# A nanobody against a DUF2007 domain: helix face, strand edge and chain end

The DUF2007 domain-containing protein from Actinomycetes poses a mixed recognition problem. Its helices expose nonpolar side chains, a neighbouring strand offers backbone groups for hydrogen bonding, and the chain ends in a short tail of glutamine and proline. A binder spanning all three must cover the oily surfaces without leaving buried polar groups unpaired.

Target sequence: MDVVSVAVVNSRTEADLIAGLLRSHGLKVGVSADDAGGQEPQLQLQGVHVLVAATDEAVARRILAQP

Starting nanobody (VHH): EVQLVESGGGLVQPGGSLRLSCAASGFTDDNYYDYWVRQAPGKGLEWVATIGSRSGTTYYVDSVKGRFTISRDNAKKSLYLQMNSLRAEDTAVYYCARFAGITIIGGILQVQDYYRGQGTLVTVSS

Predicted structure:
């Protein structure tokens, strides 16, 4: 029920790649669709979030971690 | 100017092997995350494998685990995908991709730049 953002990217295509990575590890992953109509507060509408359940936050961050 | 160029695709029989290469040029960031992704005919884009720029930690989609190996040669600025025991369902255009300008703020991965090459076709057929 509770979701947290684990990544923010500039496009849906990028978010889908990250989501695919996380889903391949068995996580349930959502992608925020924030390009509704293309008119918007620049900061919040240009970020596409990759969302996981709060209980999966640590695992997701470990999978996405940079060296 | 930044560039990713894939090579090494071709026609191969089931059970065969291919090695894909991705040459990276023009990049100045040393903190990035490299991917191999593929698109089968009539299908969407599928993530295949990932390697981190510093740790070398690798991740694979389950369907390729044990058969594919992602690797990187930093001196040659090249990313590789060794594909063994190929199957018909591995037929796809394979792309390398790079997420760069990565920062983590409040636990959230933020990516400033995304790059993808033009792809190299792999056909696995009898």
């Amino acid at each position: 029920m509770d979701v947290v953002s684990v990544a923010v990217v500039n496009s849906r295509t990028e978010a889908d790649l990250i989501a695919g990575l996380l889903r391949s590890h068995g996580l349930k992953v959502g992608v925020s669709a924030d390009d509704a109509g293309g008119q918007e507060p620049q900061l919040q509408l240009q970020g596409v979030h990759v969302l996981v359940a709060a209980t999966d936050e640590a695992v997701a961050r470990r999978i996405l971690a940079q060296p | 100017e930044v560039q990713l160029v894939e090579s090494g695709g071709g026609l191969v029989q089931p059970g065969g092997s291919l090695r894909l290469s991705c040459a990276a040029s023009g990049f100045t960031d040393d903190n990035y995350y490299d991917y191999w992704v593929r698109q089968a005919p009539g299908k969407g884009l599928e993530w295949v494998a990932t390697i981190g720029s510093r740790s070398g930690t690798t991740y694979y989609v389950d369907s390729v685990k044990g058969r594919f190996t992602i690797s990187r040669d930093n001196a040659k600025k090249s990313l590789y995908l060794q594909m063994n025991s190929l199957r018909a369902e591995d037929t796809a255009v394979y792309y390398c991709a790079r997420f760069a300008g990565i920062t983590i703020i409040g636990g959230i991965l933020q990516v400033q730049d995304y790059y993808r090459g033009q792809g190299t076709l792999v056909t696995v057929s009898s």

All structures and outcomes here are computational predictions, so each edit's effect on binding is computed rather than measured. Residues are numbered sequentially along each chain, not by an antibody convention.

In the starting model, the binder's CDR3 loop pairs its backbone with target Val6 and Val8. Binder Val37, Trp47, Tyr59, Phe99 and Tyr114 cover the helix bearing target Leu17 and Leu21, while binder Tyr33 lies beside the tail. Each round edits the best design so far, and only favored edits are carried forward.

## The rim of the interface

In round 1, the edit S55R in CDR2 is neither favored nor disfavored by the calculation. Binder Ser55 only grazes target Pro67, whereas arginine lies against target Gln66, hydrogen-bonds to it and makes a backbone bond with Pro67. Some packing is added elsewhere, but the backbone bond between binder Val111 and target Val8 is lost, so gains and losses may cancel. Ser55 stays.

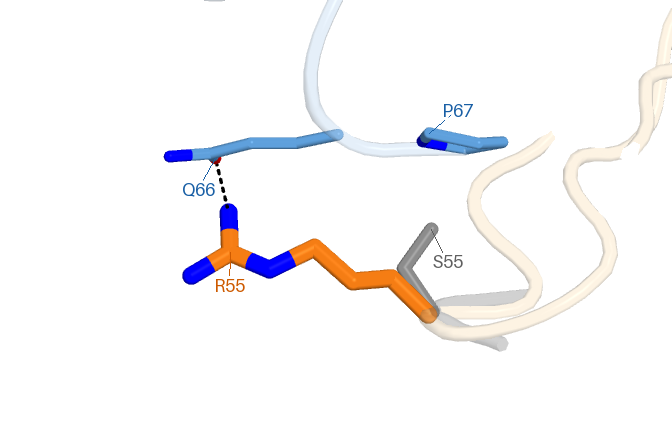
S55R beside target Gln66 and Pro67, with the old binder laid onto the new pose, the old side chain gray, the new one orange and target residues blue. In every panel, a dashed line is a polar contact in that particular model; the text counts only contacts that most of the models share.

Round 2 makes Y59L, also in CDR2, and predicted binding is about the same. Leucine rests on target Leu21 and His25 as tyrosine does, which suggests that this helical patch can be covered without a ring or a hydroxyl. Binder Tyr59 is retained.

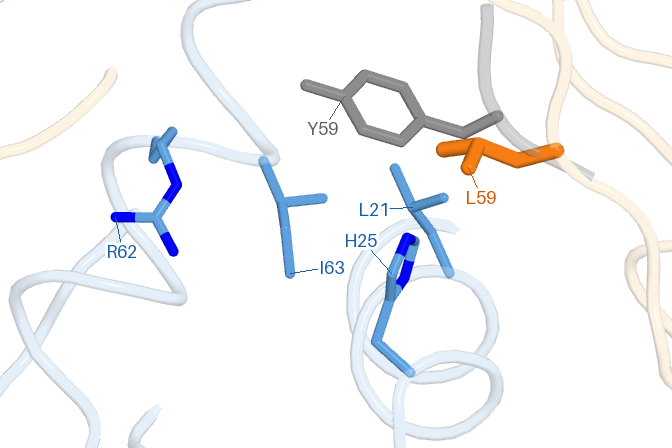
Y59L with target Leu21, His25, Arg62 and Ile63.

G106V, the CDR3 edit of round 3, is neutral in the calculation. Glycine and valine alike make only glancing contact with target Arg61, so the added carbons apparently find little to cover. The edit is not kept.

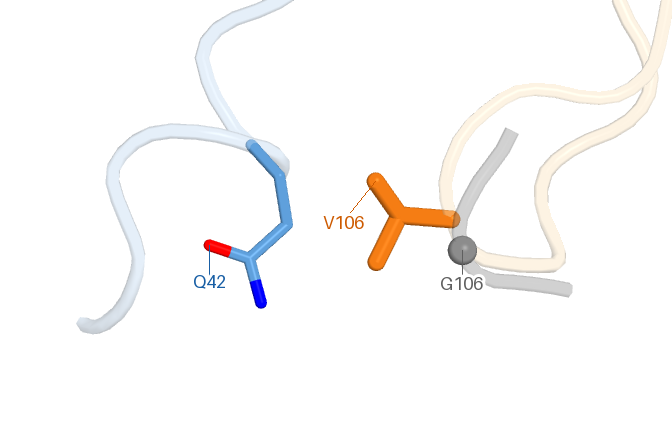
G106V with target Gln42.

## CDR3 along the strand edge

Round 4 combines N31D in CDR1 with L109F in CDR3, and the calculation rates the pair level with the best design so far. Binder Asp31 touches target Pro67, where asparagine has no steady partner. Binder Phe109 keeps leucine's backbone bonds to target Val6 and Val8 and its contacts with Ala7 and Leu64, and also reaches Ile18. However, binder Val111 loses its bond to target Val8. Neither edit is carried forward.

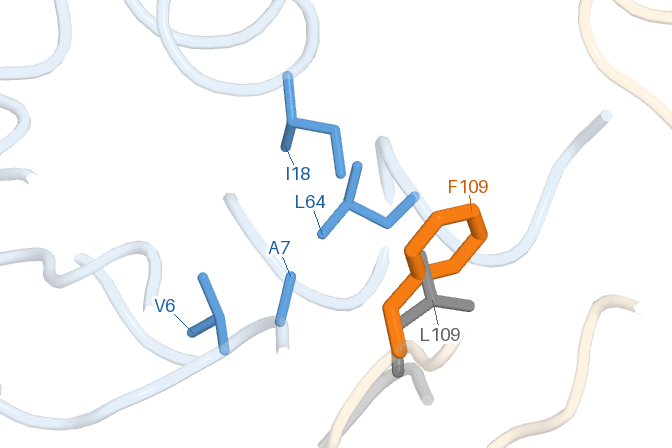
L109F among target Val6, Ala7, Ile18 and Leu64.

In round 5, V111L leaves predicted binding essentially unchanged. Leucine preserves valine's backbone bond to target Val8 and its contact with Val9, while extending to Ile18 on the helix. The extra reach brings no computed advantage, and binder Val111 remains.

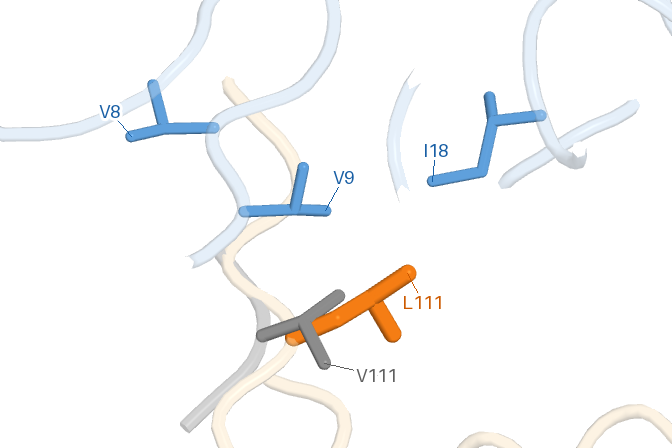
V111L with target Val8, Val9 and Ile18.

## CDR1 and CDR2 at the target's tail

Round 6 makes Y33F in CDR1, which is favored by the calculation. Binder Tyr33 hydrogen-bonds to the backbone of target Ile63 and leans on Gln66. Phenylalanine gives up that bond and lies against both Gln66 and Pro67, while binder Ile104 gains contact with target Ala65. A hydroxyl must shed water to enter an interface, and this one may not repay the cost, or may hold the ring in a poorer position. Phe33 is carried forward.

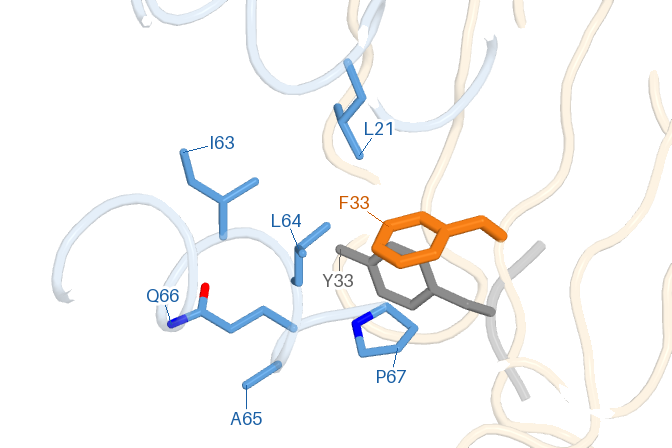
Y33F with target Leu21 and the stretch from Ile63 to Pro67.

T57N follows in round 7, and the calculation favors it. In CDR2, Thr57 has no lasting contact with the target, but asparagine hydrogen-bonds to target Gln66. Its amide reaches farther than threonine's hydroxyl, which plausibly closes the gap. Binder Ser55 also settles against Gln66, and binder Ile102 against target Pro67. The best design so far now holds Phe33 and Asn57.

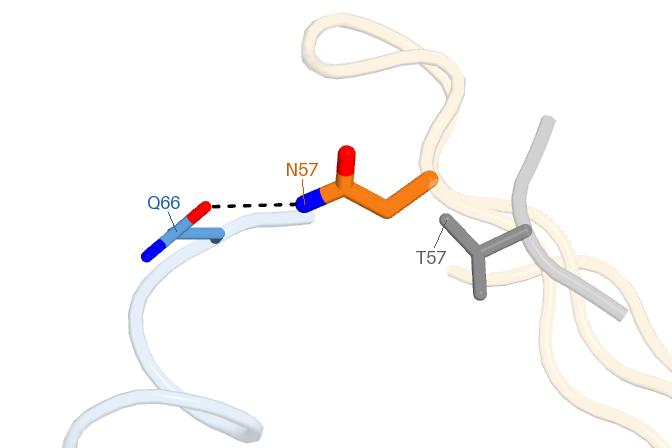
T57N beside target Gln66.

In round 8, G52T in CDR2 is strongly disfavored by the calculation. Binder Gly52 just brushes target Gln66 and Pro67. Threonine presses on Gln66, but binder Ser55 loses its packing there, Asn57 loses its hydrogen bond, and Tyr59 parts from target Ile63. The new side chain seems to take up room that the tail needs in order to meet these neighbours. Glycine stays.

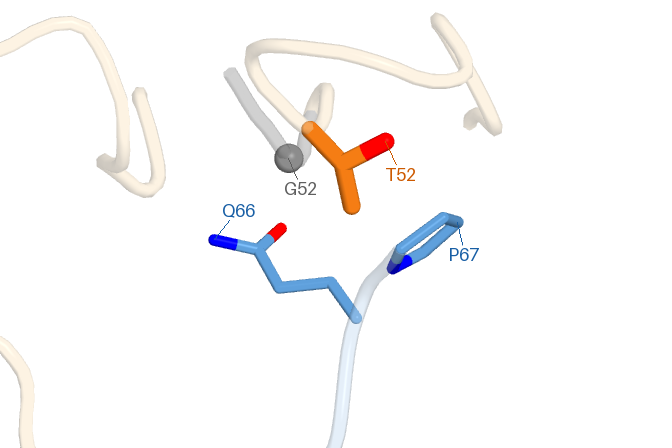
G52T with target Gln66 and Pro67.

## Between strand and helix

Round 9 tests V111I in CDR3, and the calculation disfavors it. Isoleucine retains the backbone bond to target Val8 and the contact with Val9, and adds Ile18. Leucine makes the same contacts without penalty in round 5, although in an earlier design, so the contacts do not explain this result. Valine is kept.

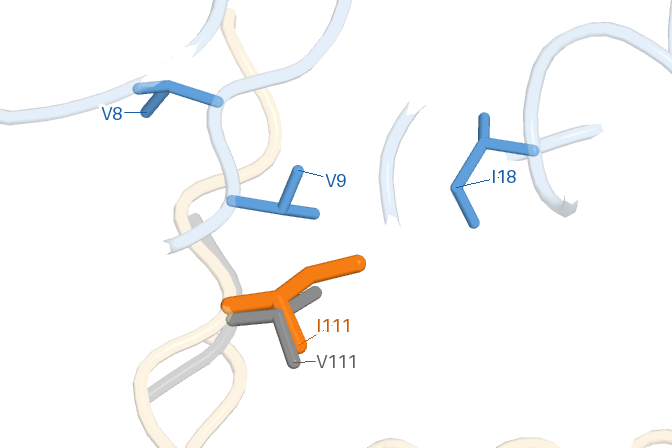
V111I with target Val8, Val9 and Ile18.

## Around target Gln66 and Pro67

Round 10 applies S55R to the design carrying Phe33 and Asn57, where it is strongly disfavored. By now binder Ser55 hydrogen-bonds to the backbone of target Gln66, lies against that residue and shares a backbone bond with Pro67. Arginine keeps the last two interactions but loses the first, and binder Tyr59 and Ile102 let go of target Ile63 and Pro67. The edit that is neutral in round 1 probably costs more here because serine has acquired a role. Ser55 stays.

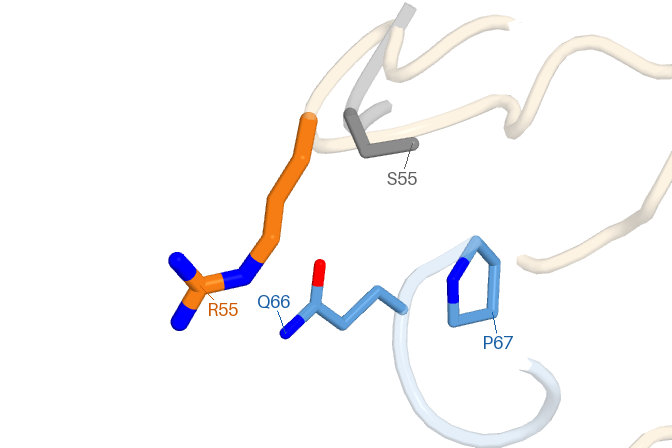
S55R with target Gln66 and Pro67.

S55D, in round 11, is also heavily disfavored by the calculation. The variant cannot be placed reliably on the target, so its contacts are unknown. Aspartate cannot donate a hydrogen bond as serine's hydroxyl can, and its charge may be unwelcome near the tail's backbone oxygens. The edit is dropped.

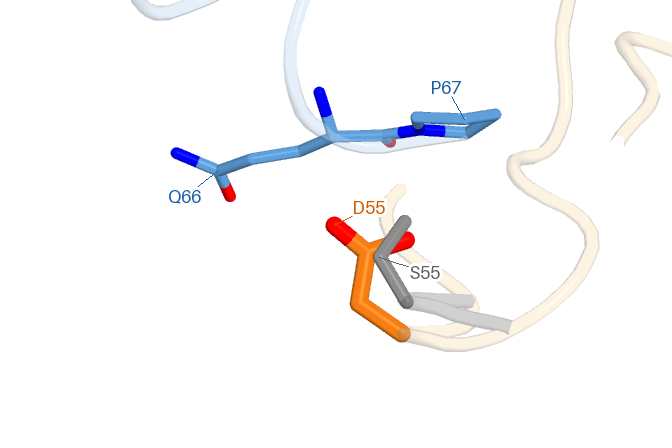
S55D, with the variant laid onto the earlier design's pose, beside target Gln66 and Pro67.

Round 12 makes Y32W in CDR1, and the calculation disfavors it by a wide margin. Either ring only skims target Pro67, though binder Ile102 loses its contact with that proline. The larger indole may disturb the binder's loops, but the contacts scarcely account for so large an effect. Binder Tyr32 remains.

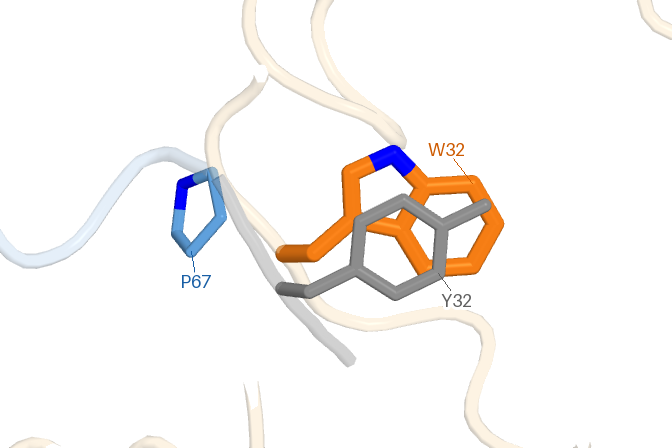
Y32W near target Pro67.

## Across tail, strand and helix

Round 13 pairs N57T in CDR2 with I108M in CDR3, a combination that is strongly disfavored. Threonine forfeits the hydrogen bond to target Gln66. Methionine keeps isoleucine's contacts with target Val6, Ala7 and Val8, but exchanges Ser5 and Leu45 for His49. Round 7 suggests that losing binder Asn57 contributes, while methionine's share cannot be separated. Neither edit is kept.

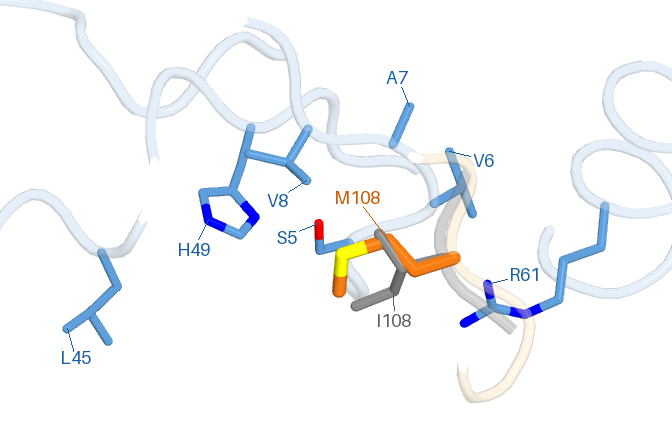
I108M with target Ser5 to Val8, Leu45, His49 and Arg61.

In round 14, F33I is disfavored by the calculation. Binder Phe33 at this stage spans target Leu64, Gln66 and Pro67, whereas isoleucine reaches only Pro67. Binder Ser55, Tyr59 and Ile102 also lose packing near the end of the target chain. A broad, flat ring appears to support this region better than a smaller branched side chain, and Phe33 is retained.

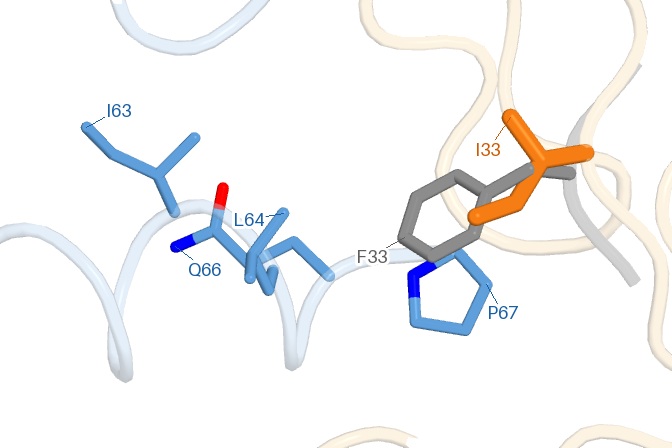
F33I with target Ile63, Leu64, Gln66 and Pro67.

Round 15 combines Y35L in CDR1 with F99L in CDR3, and the calculation favors the pair. Binder Leu35 rests on target Leu17, as tyrosine does. Binder Leu99 keeps phenylalanine's contacts with target Glu14 and Ile18 but gives up Leu17, and binder Tyr114 gains target Thr13. Two leucines may fit the helix more comfortably than two rigid rings, although neither edit can be credited alone. Both enter the best design so far.

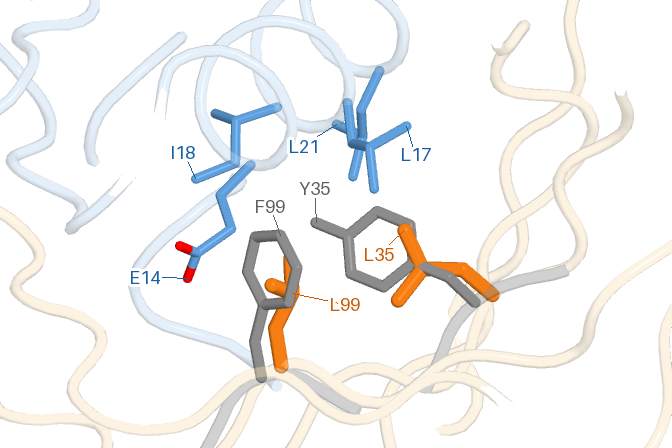
F99L and Y35L against target Glu14, Leu17, Ile18 and Leu21.

## Binder positions 33 and 52 beside the tail

F33W and G52T come together in round 16, and the calculation shows no clear preference. Tryptophan keeps contact with target Leu64 but trades Gln66 and Pro67 for Leu21. Threonine lies against Pro67, which glycine hardly reaches, and hydrogen-bonds to its backbone. Binder Arg54 and Ser55 gain packing on that proline, yet each loses a hydrogen bond to the tail. The pair is not carried forward.

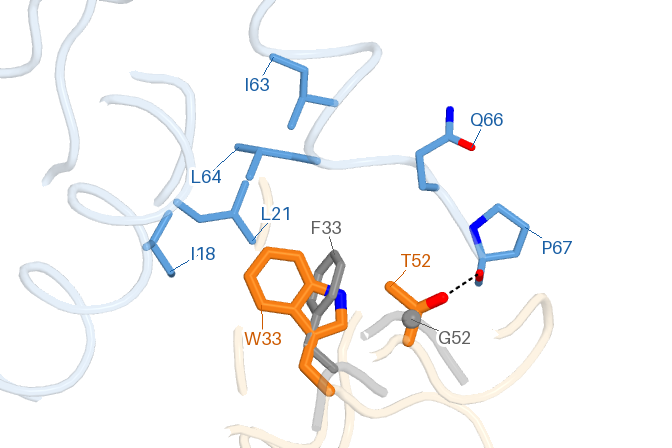
F33W and G52T with target Ile18, Leu21, Ile63, Leu64, Gln66 and Pro67.

Round 17 makes G52T alone, and it is disfavored. Threonine contacts target Gln66 and Pro67, but binder Phe33 and Ser55 lose their packing on Gln66, and binder Thr50 leaves target Leu21. As in round 8, crowding is a plausible cause. Comparison with round 16 implies that binder Trp33 offsets the cost of threonine, perhaps by sitting away from the tail. Gly52 stays.

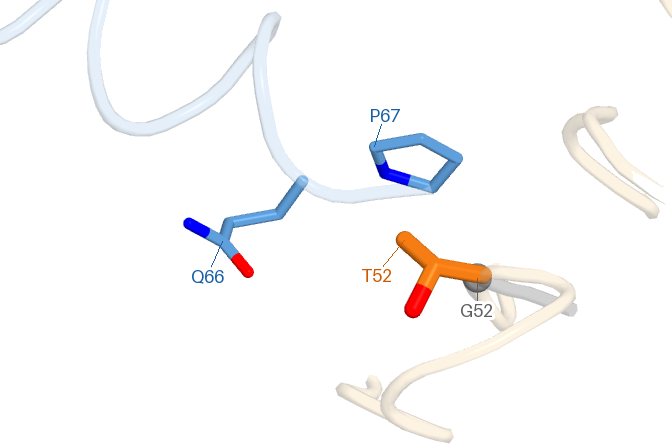
G52T beside target Gln66 and Pro67.

## Side chains facing the helix and the strand

In round 18, L35K is strongly disfavored by the calculation. Binder Leu35 lies on target Leu17, while the lysine variant yields no trustworthy model of the complex. A likely reason is the cost of burying a charged amine against a nonpolar helix surface. Leucine is kept.

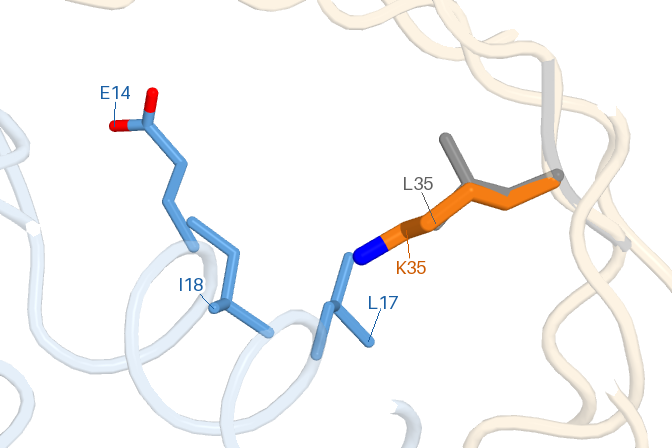
L35K, with the variant laid onto the earlier design's pose, near target Glu14, Leu17 and Ile18.

Round 19 makes I108L in CDR3, and predicted binding holds about steady. Both isomers lie along target Ser5, Val6, Ala7 and Val8, suggesting that nonpolar bulk matters more here than the point of branching. Binder Ile108 remains.

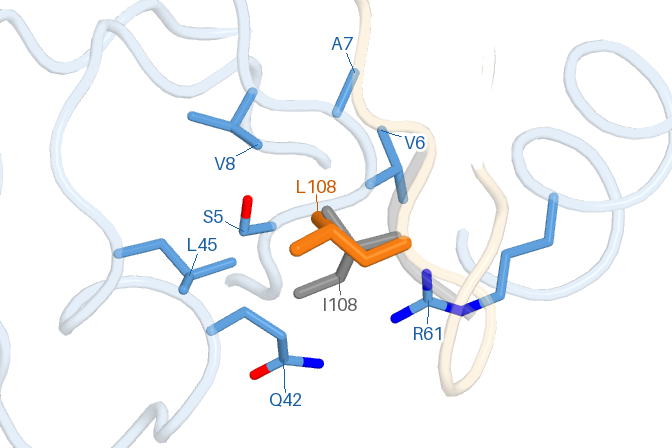
I108L with target Ser5 to Val8, Gln42, Leu45 and Arg61.

## The interface as a whole

The best design overall is that of round 15, which carries Y33F, Y35L, T57N and F99L. The calculation strongly favors it over the starting nanobody and models its interface with confidence.

Final sequence: EVQLVESGGGLVQPGGSLRLSCAASGFTDDNYFDLWVRQAPGKGLEWVATIGSRSGNTYYVDSVKGRFTISRDNAKKSLYLQMNSLRAEDTAVYYCARLAGITIIGGILQVQDYYRGQGTLVTVSS

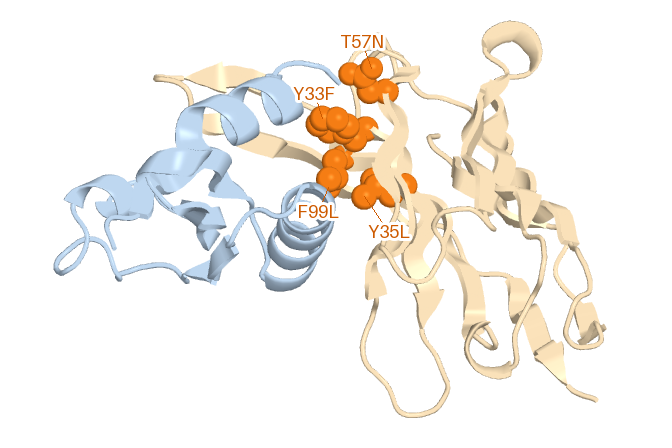
The whole final complex, with the target pale blue, the binder pale orange and the side chains that differ from the start as orange spheres.

On the helix, the predictions favor nonpolar cover for target Leu17, Ile18 and Leu21. Binder Val37, Trp47, Thr50, Tyr59 and Tyr114 supply much of it, together with leucines at 35 and 99, which are preferred as a pair over the starting aromatics.

Along the strand, the favored design bonds the backbone of binder Leu109 and Val111 to target Val6 and Val8, flanked by bonds from binder Gly107 to target Arg61 and from binder Gln112 to target Asn10. Medium-sized aliphatic side chains suffice in the models: isoleucine or leucine at 108, leucine at 109 and valine at 111.

At the tail, the predictions favor an aromatic ring without a hydroxyl at binder position 33, glycine at 52 to leave room, and compact polar residues, Ser55 and Asn57, to hydrogen-bond with target Gln66.

In this setting they weigh against arginine or aspartate at binder position 55, lysine at 35, tryptophan at 32, isoleucine at 33 or 111, and threonine at 52 alongside Phe33. An added contact often brings no predicted gain, so each is best judged together with what its neighbours keep or lose.